The target is the recombination protein RecR.

Target sequence: MLPLASLIKELADLIIECEVCGNLDTKSPCSICTNPKRDTKLLCVVEELGDLWAFEKGSIYSGLYHVLGGRLSAINGIGPKELNLDTILERVTKSKVEEIIIAINPTLEGQVTAQYIIELLKNLNVKISRLACGIPMGGEIDYLDEGTLRIALTSRQDIK

Starting minibinder sequence: HHNHEERRRRQLIEIAKVMKFIKELNGRLNDSKKDYEYVTREIEEVKDTDLELAAELRQVKANLAAYMPHLEARIEAAQAELMRKIEEYLAQ

Predicted complex (target, then binder):
Amino acid sequence: MLPLASLIKELADLIIECEVCGNLDTKSPCSICTNPKRDTKLLCVVEELGDLWAFEKGSIYSGLYHVLGGRLSAINGIGPKELNLDTILERVTKSKVEEIIIAINPTLEGQVTAQYIIELLKNLNVKISRLACGIPMGGEIDYLDEGTLRIALTSRQDIK
Amino acid sequence: HHNHEERRRRQLIEIAKVMKFIKELNGRLNDSKKDYEYVTREIEEVKDTDLELAAELRQVKANLAAYMPHLEARIEAAQAELMRKIEEYLAQ
Repeated sequence: MLPLASLIKELADLIIECEVCGNLDTKSPCSICTNPKRDTKLLCVVEELGDLWAFEKGSIYSGLYHVLGGRLSAINGIGPKELNLDTILERVTKSKVEEIIIAINPTLEGQVTAQYIIELLKNLNVKISRLACGIPMGGEIDYLDEGTLRIALTSRQDIK
Repeated sequence: HHNHEERRRRQLIEIAKVMKFIKELNGRLNDSKKDYEYVTREIEEVKDTDLELAAELRQVKANLAAYMPHLEARIEAAQAELMRKIEEYLAQ
């Protein structure tokens, strides 16, 4: 068990949370935040680190991240102060971000969180976009609520 | 050699990532359990006075019950991946 105890100590000593985006790395700012090939004008807001890693695994995104550390939840007592929400405003202003991509899960809590971010940034001259929300497989249009149908229509994709 | 140190550093980061992912999933599972208990009590409060709200809450409860086993399966898979990564790291 000495090798396992040594590994645990290495993790505790070397792994830190990025002060800029909330990623895990051995340095802060992390290797994503300090990568000169990254487009610093794009900021992708995600709920948790697993979401960031999904984007990175697919190599589909070239900008920077902002990890909230969770989602708003009145039931579980999670408000804006428990998350990296209010820091978004400062980061967007200081870093001259041109587009914020909301990559928050399409759950009830995720919708509340996304709306909070939209309201937080409404007076800034910055583009706000959101991942496309698809109609669930097997869903019928006449059973969708107005908000869901509006989002599906406005986020529709062209067919090549 | 620098290549050995860089590979071990990346392996440490990968292990830390999986550990954090497991913690995030467990947190989500715990929150879902609390939501389930809360919704169950709320249904009892309104079942005789607000039938429409009770029906909506029953749907939320059913969705939570379907969601939690998926979280448990993801946690189990992540734990297996963590053990594999640890074994690989220690074998070097």

All structures and outcomes here were computed, and none was measured.

The first trial combined I13M, R28V and I86D. The binder's Ile13 had rested on the target's Thr26, Arg28 had formed a salt bridge with Glu48, and Ile86 had packed against Leu7. Carrying these substitutions, the binder was predicted to interact far more weakly than the starting design, which remained the baseline. No reliable complex emerged. Placing a carboxylate against a leucine was a plausible liability, but the three effects could not be separated.

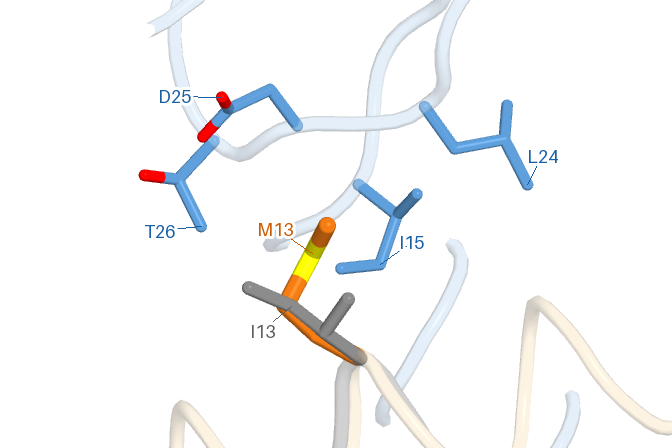
I13M near the target's Ile15, Leu24, Asp25 and Thr26, with the old side chain gray, the new one orange and target residues blue. Dashes in these pictures mark polar contacts in a single prediction; the description keeps to bonds found in a majority of the models.

The second trial made I13L alone, at the same first-helix position over the target's Thr26. Against the baseline, it was predicted to give a much better binder, and it was carried forward. Leu13 packed against the target's Ile15 and Asp25, while the binder's Arg9 traded its Asp25 salt bridge for contact with Leu14. Leucine branches farther from the backbone than isoleucine, which probably suited both this surface and the helix.

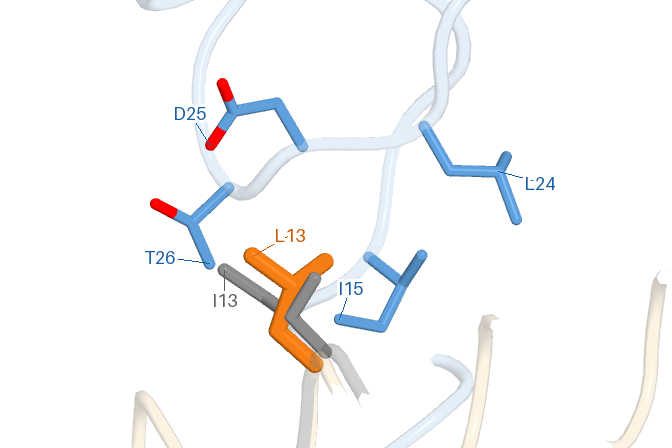
I13L with the target's Ile15, Leu24, Asp25 and Thr26.

The third trial introduced V60Y in the second helix, where valine had made no lasting target contact. The predicted outlook for binding was neutral, and the baseline stood. Tyr60 lay against the target's Thr107, Leu108, Met137 and Gly138 and hydrogen-bonded to the Leu108 backbone. Why these additions brought no clear gain was not evident from the contacts.

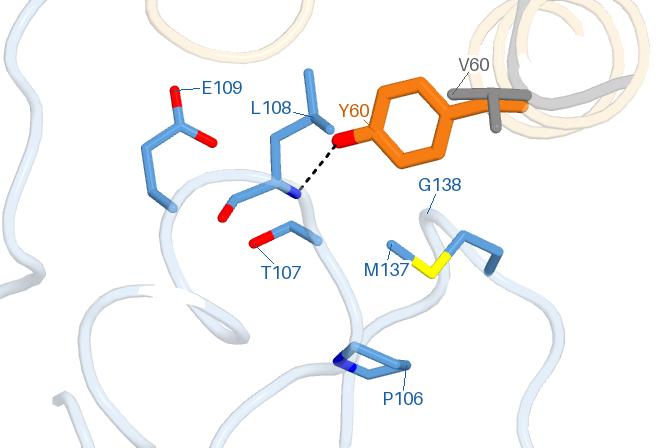
V60Y near the target's Thr107, Leu108, Met137 and Gly138, with the old binder laid onto the new pose.

The fourth trial joined L12A, R28K and R74L. The binder's Leu12 had packed against the target's Glu10, Leu11 and Leu14. Both arginines had paired with Glu140 and Asp142, with Arg28 also reaching Glu48 and Arg74 touching Tyr143. With these substitutions in place, predicted binding was far weaker than the baseline's. Ala12 only grazed the target, Lys28 lost Glu48, and Leu74 had no stable partner. Lost packing and lost charge pairing could both have contributed.

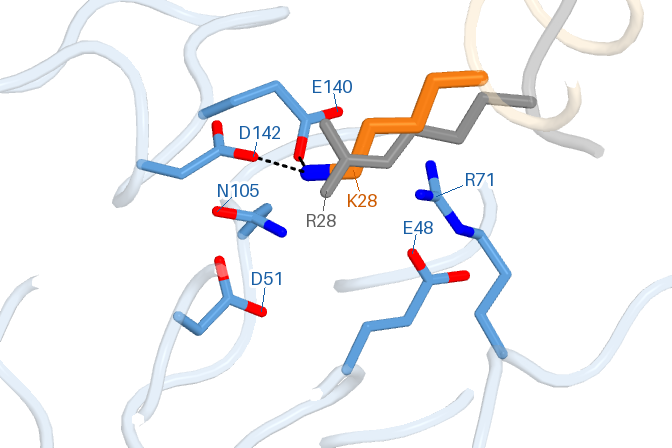
R28K with the target's Glu48, Arg71, Glu140 and Asp142.

The fifth trial made R10E, at a first-helix position with no persistent target contact. The computed verdict was neutral for binding, and the substitution was not kept. Glu10 of the binder found no partner either, which probably explained why reversing the charge mattered so little.

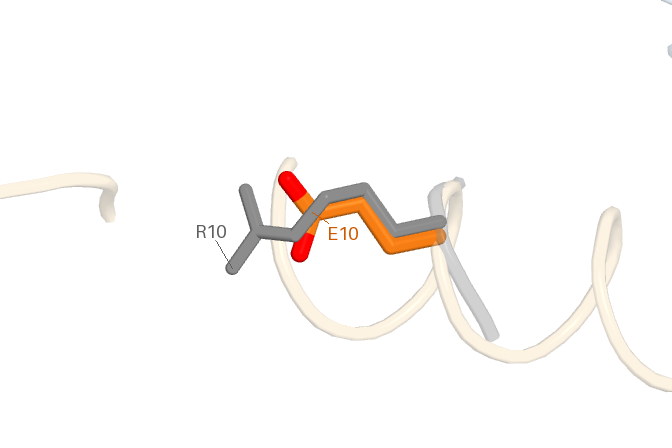
R10E, with no target residue close enough to be drawn.

The sixth trial made R9E, where the arginine had lain against the target's Leu14. For this binder, predicted association was on par with the baseline, which was retained. Glu9 still touched Leu14, suggesting that the contact relied on the side chain's carbon stem more than on its charge.

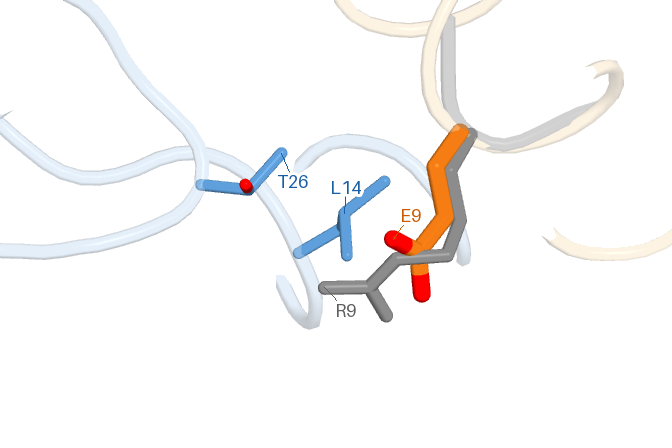
R9E with the target's Leu14 and Thr26.

The seventh trial combined R8Y, A16G and Y38L. The binder's Arg8 had brushed the target's Glu10, Ala16 had packed against Ile15, and Tyr38 against Ile75. Carrying all three, the binder formed a weaker predicted interaction than the baseline. Leu38 kept Ile75, but Tyr8 had no regular contact, Gly16 only skimmed the surface, and several contacts with the target's Asn76 disappeared. Glycine removes a packing methyl group and tends to loosen helices, making it a reasonable but unproven suspect.

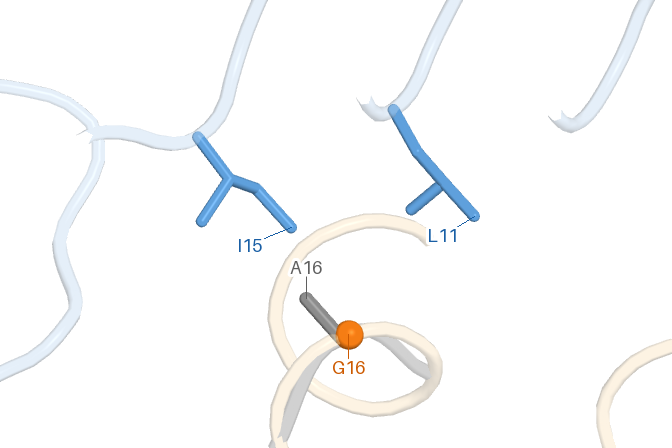
A16G with the target's Leu11 and Ile15.

The eighth trial brought together L12F, Y38W and R74I. The binder's Leu12 had sat against the target's Glu10, Leu11 and Leu14, Tyr38 against Ile75, and Arg74 against Glu140, Asp142 and Tyr143. Relative to the baseline, the set was predicted to leave a much poorer binder. The complex could not be modelled with confidence. The larger rings may have crowded their sites, and isoleucine could not have supplied the arginine's salt bridges.

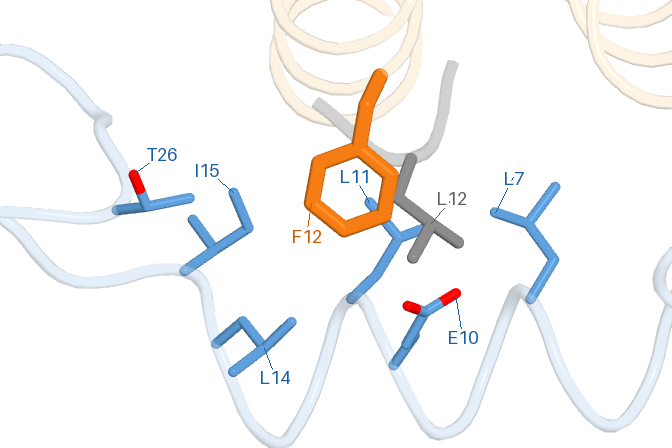
L12F with the target's Leu7, Glu10, Leu11, Leu14 and Ile15.

The ninth trial made R9Y, D31N and A66M. The binder's Arg9 had touched the target's Leu14, Asp31 had paired with Arg71 and touched Asn76, and Ala66 had lacked a regular partner. The predicted binding outlook was negative, so the baseline stayed. Tyr9 reached the target's Leu14 and Thr26, while Met66 remained unengaged. Asn31 hydrogen-bonded to Asn76 but, being neutral, gave up the Arg71 salt bridge, a possible source of the decline.

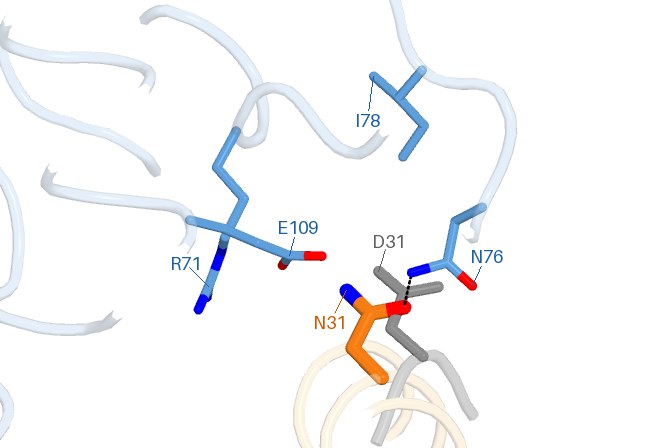
D31N with the target's Arg71, Asn76, Ile78 and Glu109.

The tenth trial combined K17Y, F21R and D35E along the first helix. Lys17 had lain on the target's Trp53, Phe21 on Gly50 and Asp142, and Asp35 had hydrogen-bonded to Asn76 near Glu109. With these in place, modelled binding was weaker than the baseline's. Tyr17 added contacts with the target's Asn23, Leu24 and Leu49, and Glu35 kept the Asn76 bond. Arg21, however, lost the ring's packing and approached the target's Lys57, where repulsion may have outweighed the gains.

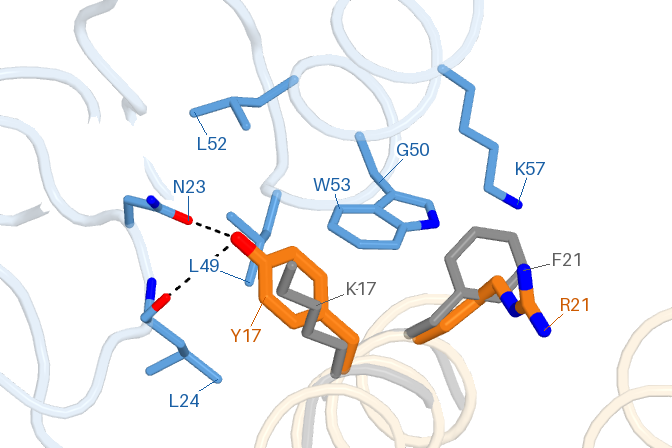
K17Y and F21R with the target's Asn23, Leu24, Leu49, Gly50, Trp53 and Lys57.

The eleventh trial made L13Y, L71Y and R74H. The binder's Leu13 had packed against the target's Ile15 and Asp25, Leu71 had grazed Glu140, and Arg74 had engaged Glu140, Asp142 and Tyr143. The computed verdict was strongly destabilizing for binding relative to the baseline. Tyr13 kept Ile15 and bonded to the target's Leu24 backbone, while His74 retained only Tyr143. Tyr71 hydrogen-bonded to Glu140 as the binder's Tyr67 lost that partner. The missing salt bridges and competition between tyrosines were both plausible costs.

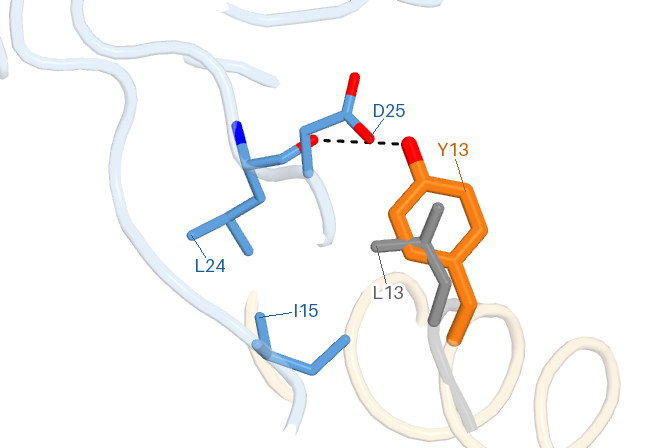
L13Y with the target's Ile15, Leu24 and Asp25.

The twelfth trial combined F21L, K34N and V60Y. The binder's Phe21 had touched the target's Gly50 and Asp142, Lys34 had rested on Asn76, and Val60 had been unengaged. For this binder, predicted association was favored over the baseline, and all three substitutions were carried forward. Leu21 made only light contact, Asn34 hydrogen-bonded to the target's Asn76, and Tyr60 again covered Thr107, Leu108, Met137 and Gly138. Because V60Y alone had been neutral, the gain apparently required at least one companion, though which was unresolved.

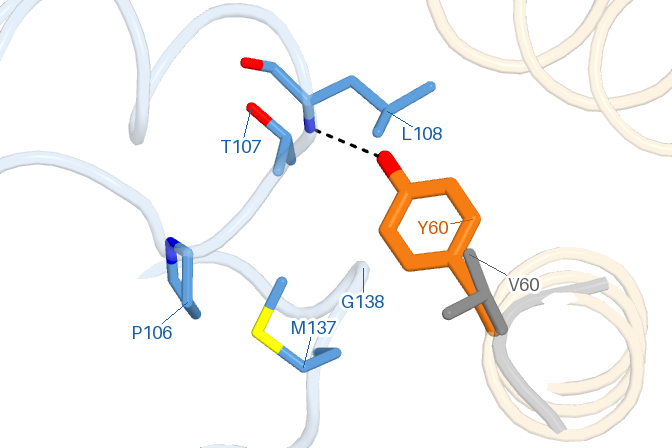
V60Y near the target's Thr107, Leu108, Met137 and Gly138, with the old binder superposed on the new pose.

The thirteenth trial made R28A, D35I and Y67L. The binder's Arg28 had bridged the target's Glu48, Asp51 and Glu140, Asp35 had touched Leu108, and Tyr67 had bonded to Glu140 and packed against Tyr143. Carrying these substitutions, the binder was predicted to interact more weakly than the new baseline. Ile35 lay against the target's Glu109, while Ala28 and Leu67 made only glancing contacts. Withdrawing two long, polar side chains from around Glu140 probably contributed.

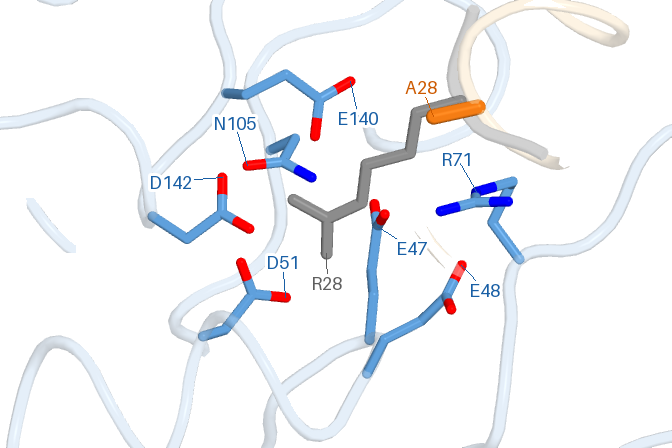
R28A with the target's Glu48, Asp51, Arg71 and Glu140.

The fourteenth trial joined R8M, R9Y and L21F. The binder's Arg8 had brushed the target's Glu10, Arg9 had packed against Leu14, and Leu21 had lightly touched Gly50, Trp53 and Asp142. Against the baseline, the predicted result was a far poorer binder. No dependable pose was obtained, so contacts offered no explanation. Phe21 had been accommodated in earlier baselines, and R9Y had appeared in another unfavorable set, but neither observation isolated a cause.

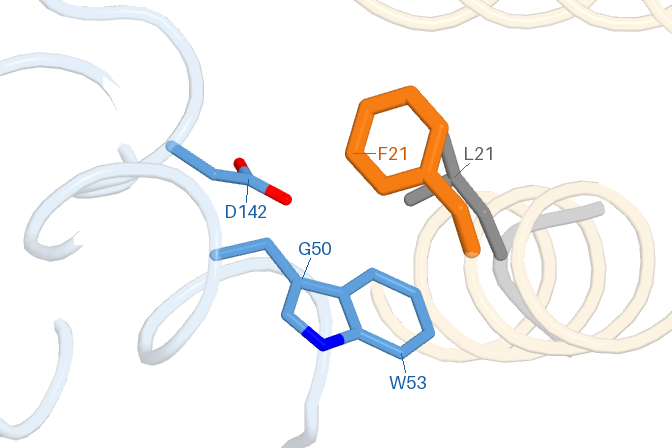
L21F near the target's Gly50, Trp53 and Asp142, with the variant laid onto the earlier design's pose.

The fifteenth trial made R28Y, replacing the arginine that paired with the target's Glu48, Asp51 and Glu140 while lying close to Arg71. The predicted binding outlook was neutral, and the baseline was kept. Tyr28 hydrogen-bonded to the target's Glu47 and Asp51 and packed against Glu48, Arg71 and Glu140. These contacts, with relief of the repulsion from Arg71, may have compensated for the salt bridges.

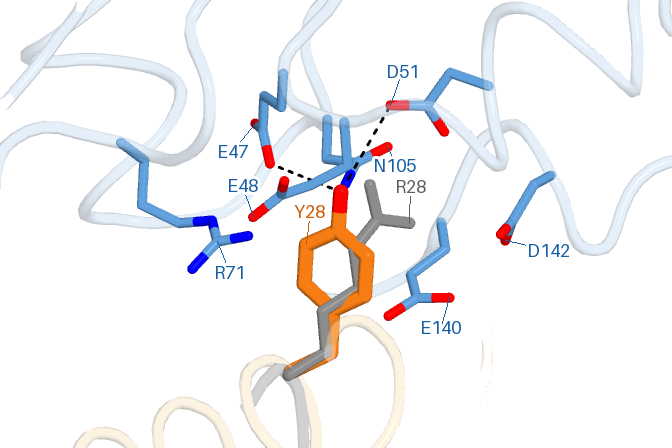
R28Y with the target's Glu47, Glu48, Asp51, Arg71 and Glu140.

The best design was that of the twelfth trial, carrying I13L, F21L, K34N and V60Y. It had a confidently modelled interface and was predicted to bind far better than the starting design.

Final sequence: HHNHEERRRRQLLEIAKVMKLIKELNGRLNDSKNDYEYVTREIEEVKDTDLELAAELRQYKANLAAYMPHLEARIEAAQAELMRKIEEYLAQ

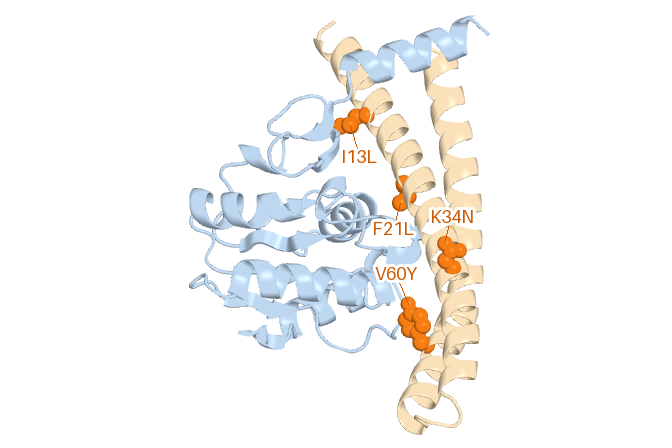
The final complex, with the target pale blue, the binder pale orange and side chains that differ from the start as orange spheres.

Taken together, the predictions favored close nonpolar packing on the target's Leu7, Leu11, Leu14 and Ile15, supplied by the binder's Leu12, Leu13, Ala16 and Ile86. Leucine at position 13 was the only substitution to give a gain by itself. The target's acidic surface around Glu48, Asp51, Glu140 and Asp142 was suited by long, hydrogen-bonding side chains: arginine or tyrosine at binder position 28, tyrosine at 67 and arginine at 74. Asp31 complemented the target's Arg71, while Asn34 at Asn76 and Tyr60 over Leu108 and Met137 were favored as a set with Leu21. Binder positions 9 and 10 each tolerated a charge reversal.

The predictions argued against shrinking or enlarging Leu12, glycine at 16, positive charge at 21, small side chains at 28, neutralizing Asp31, replacing Arg74 and an acid at 86. Each of these warnings came from combined substitutions and was therefore tentative. Added contacts alone did not ensure better predicted binding.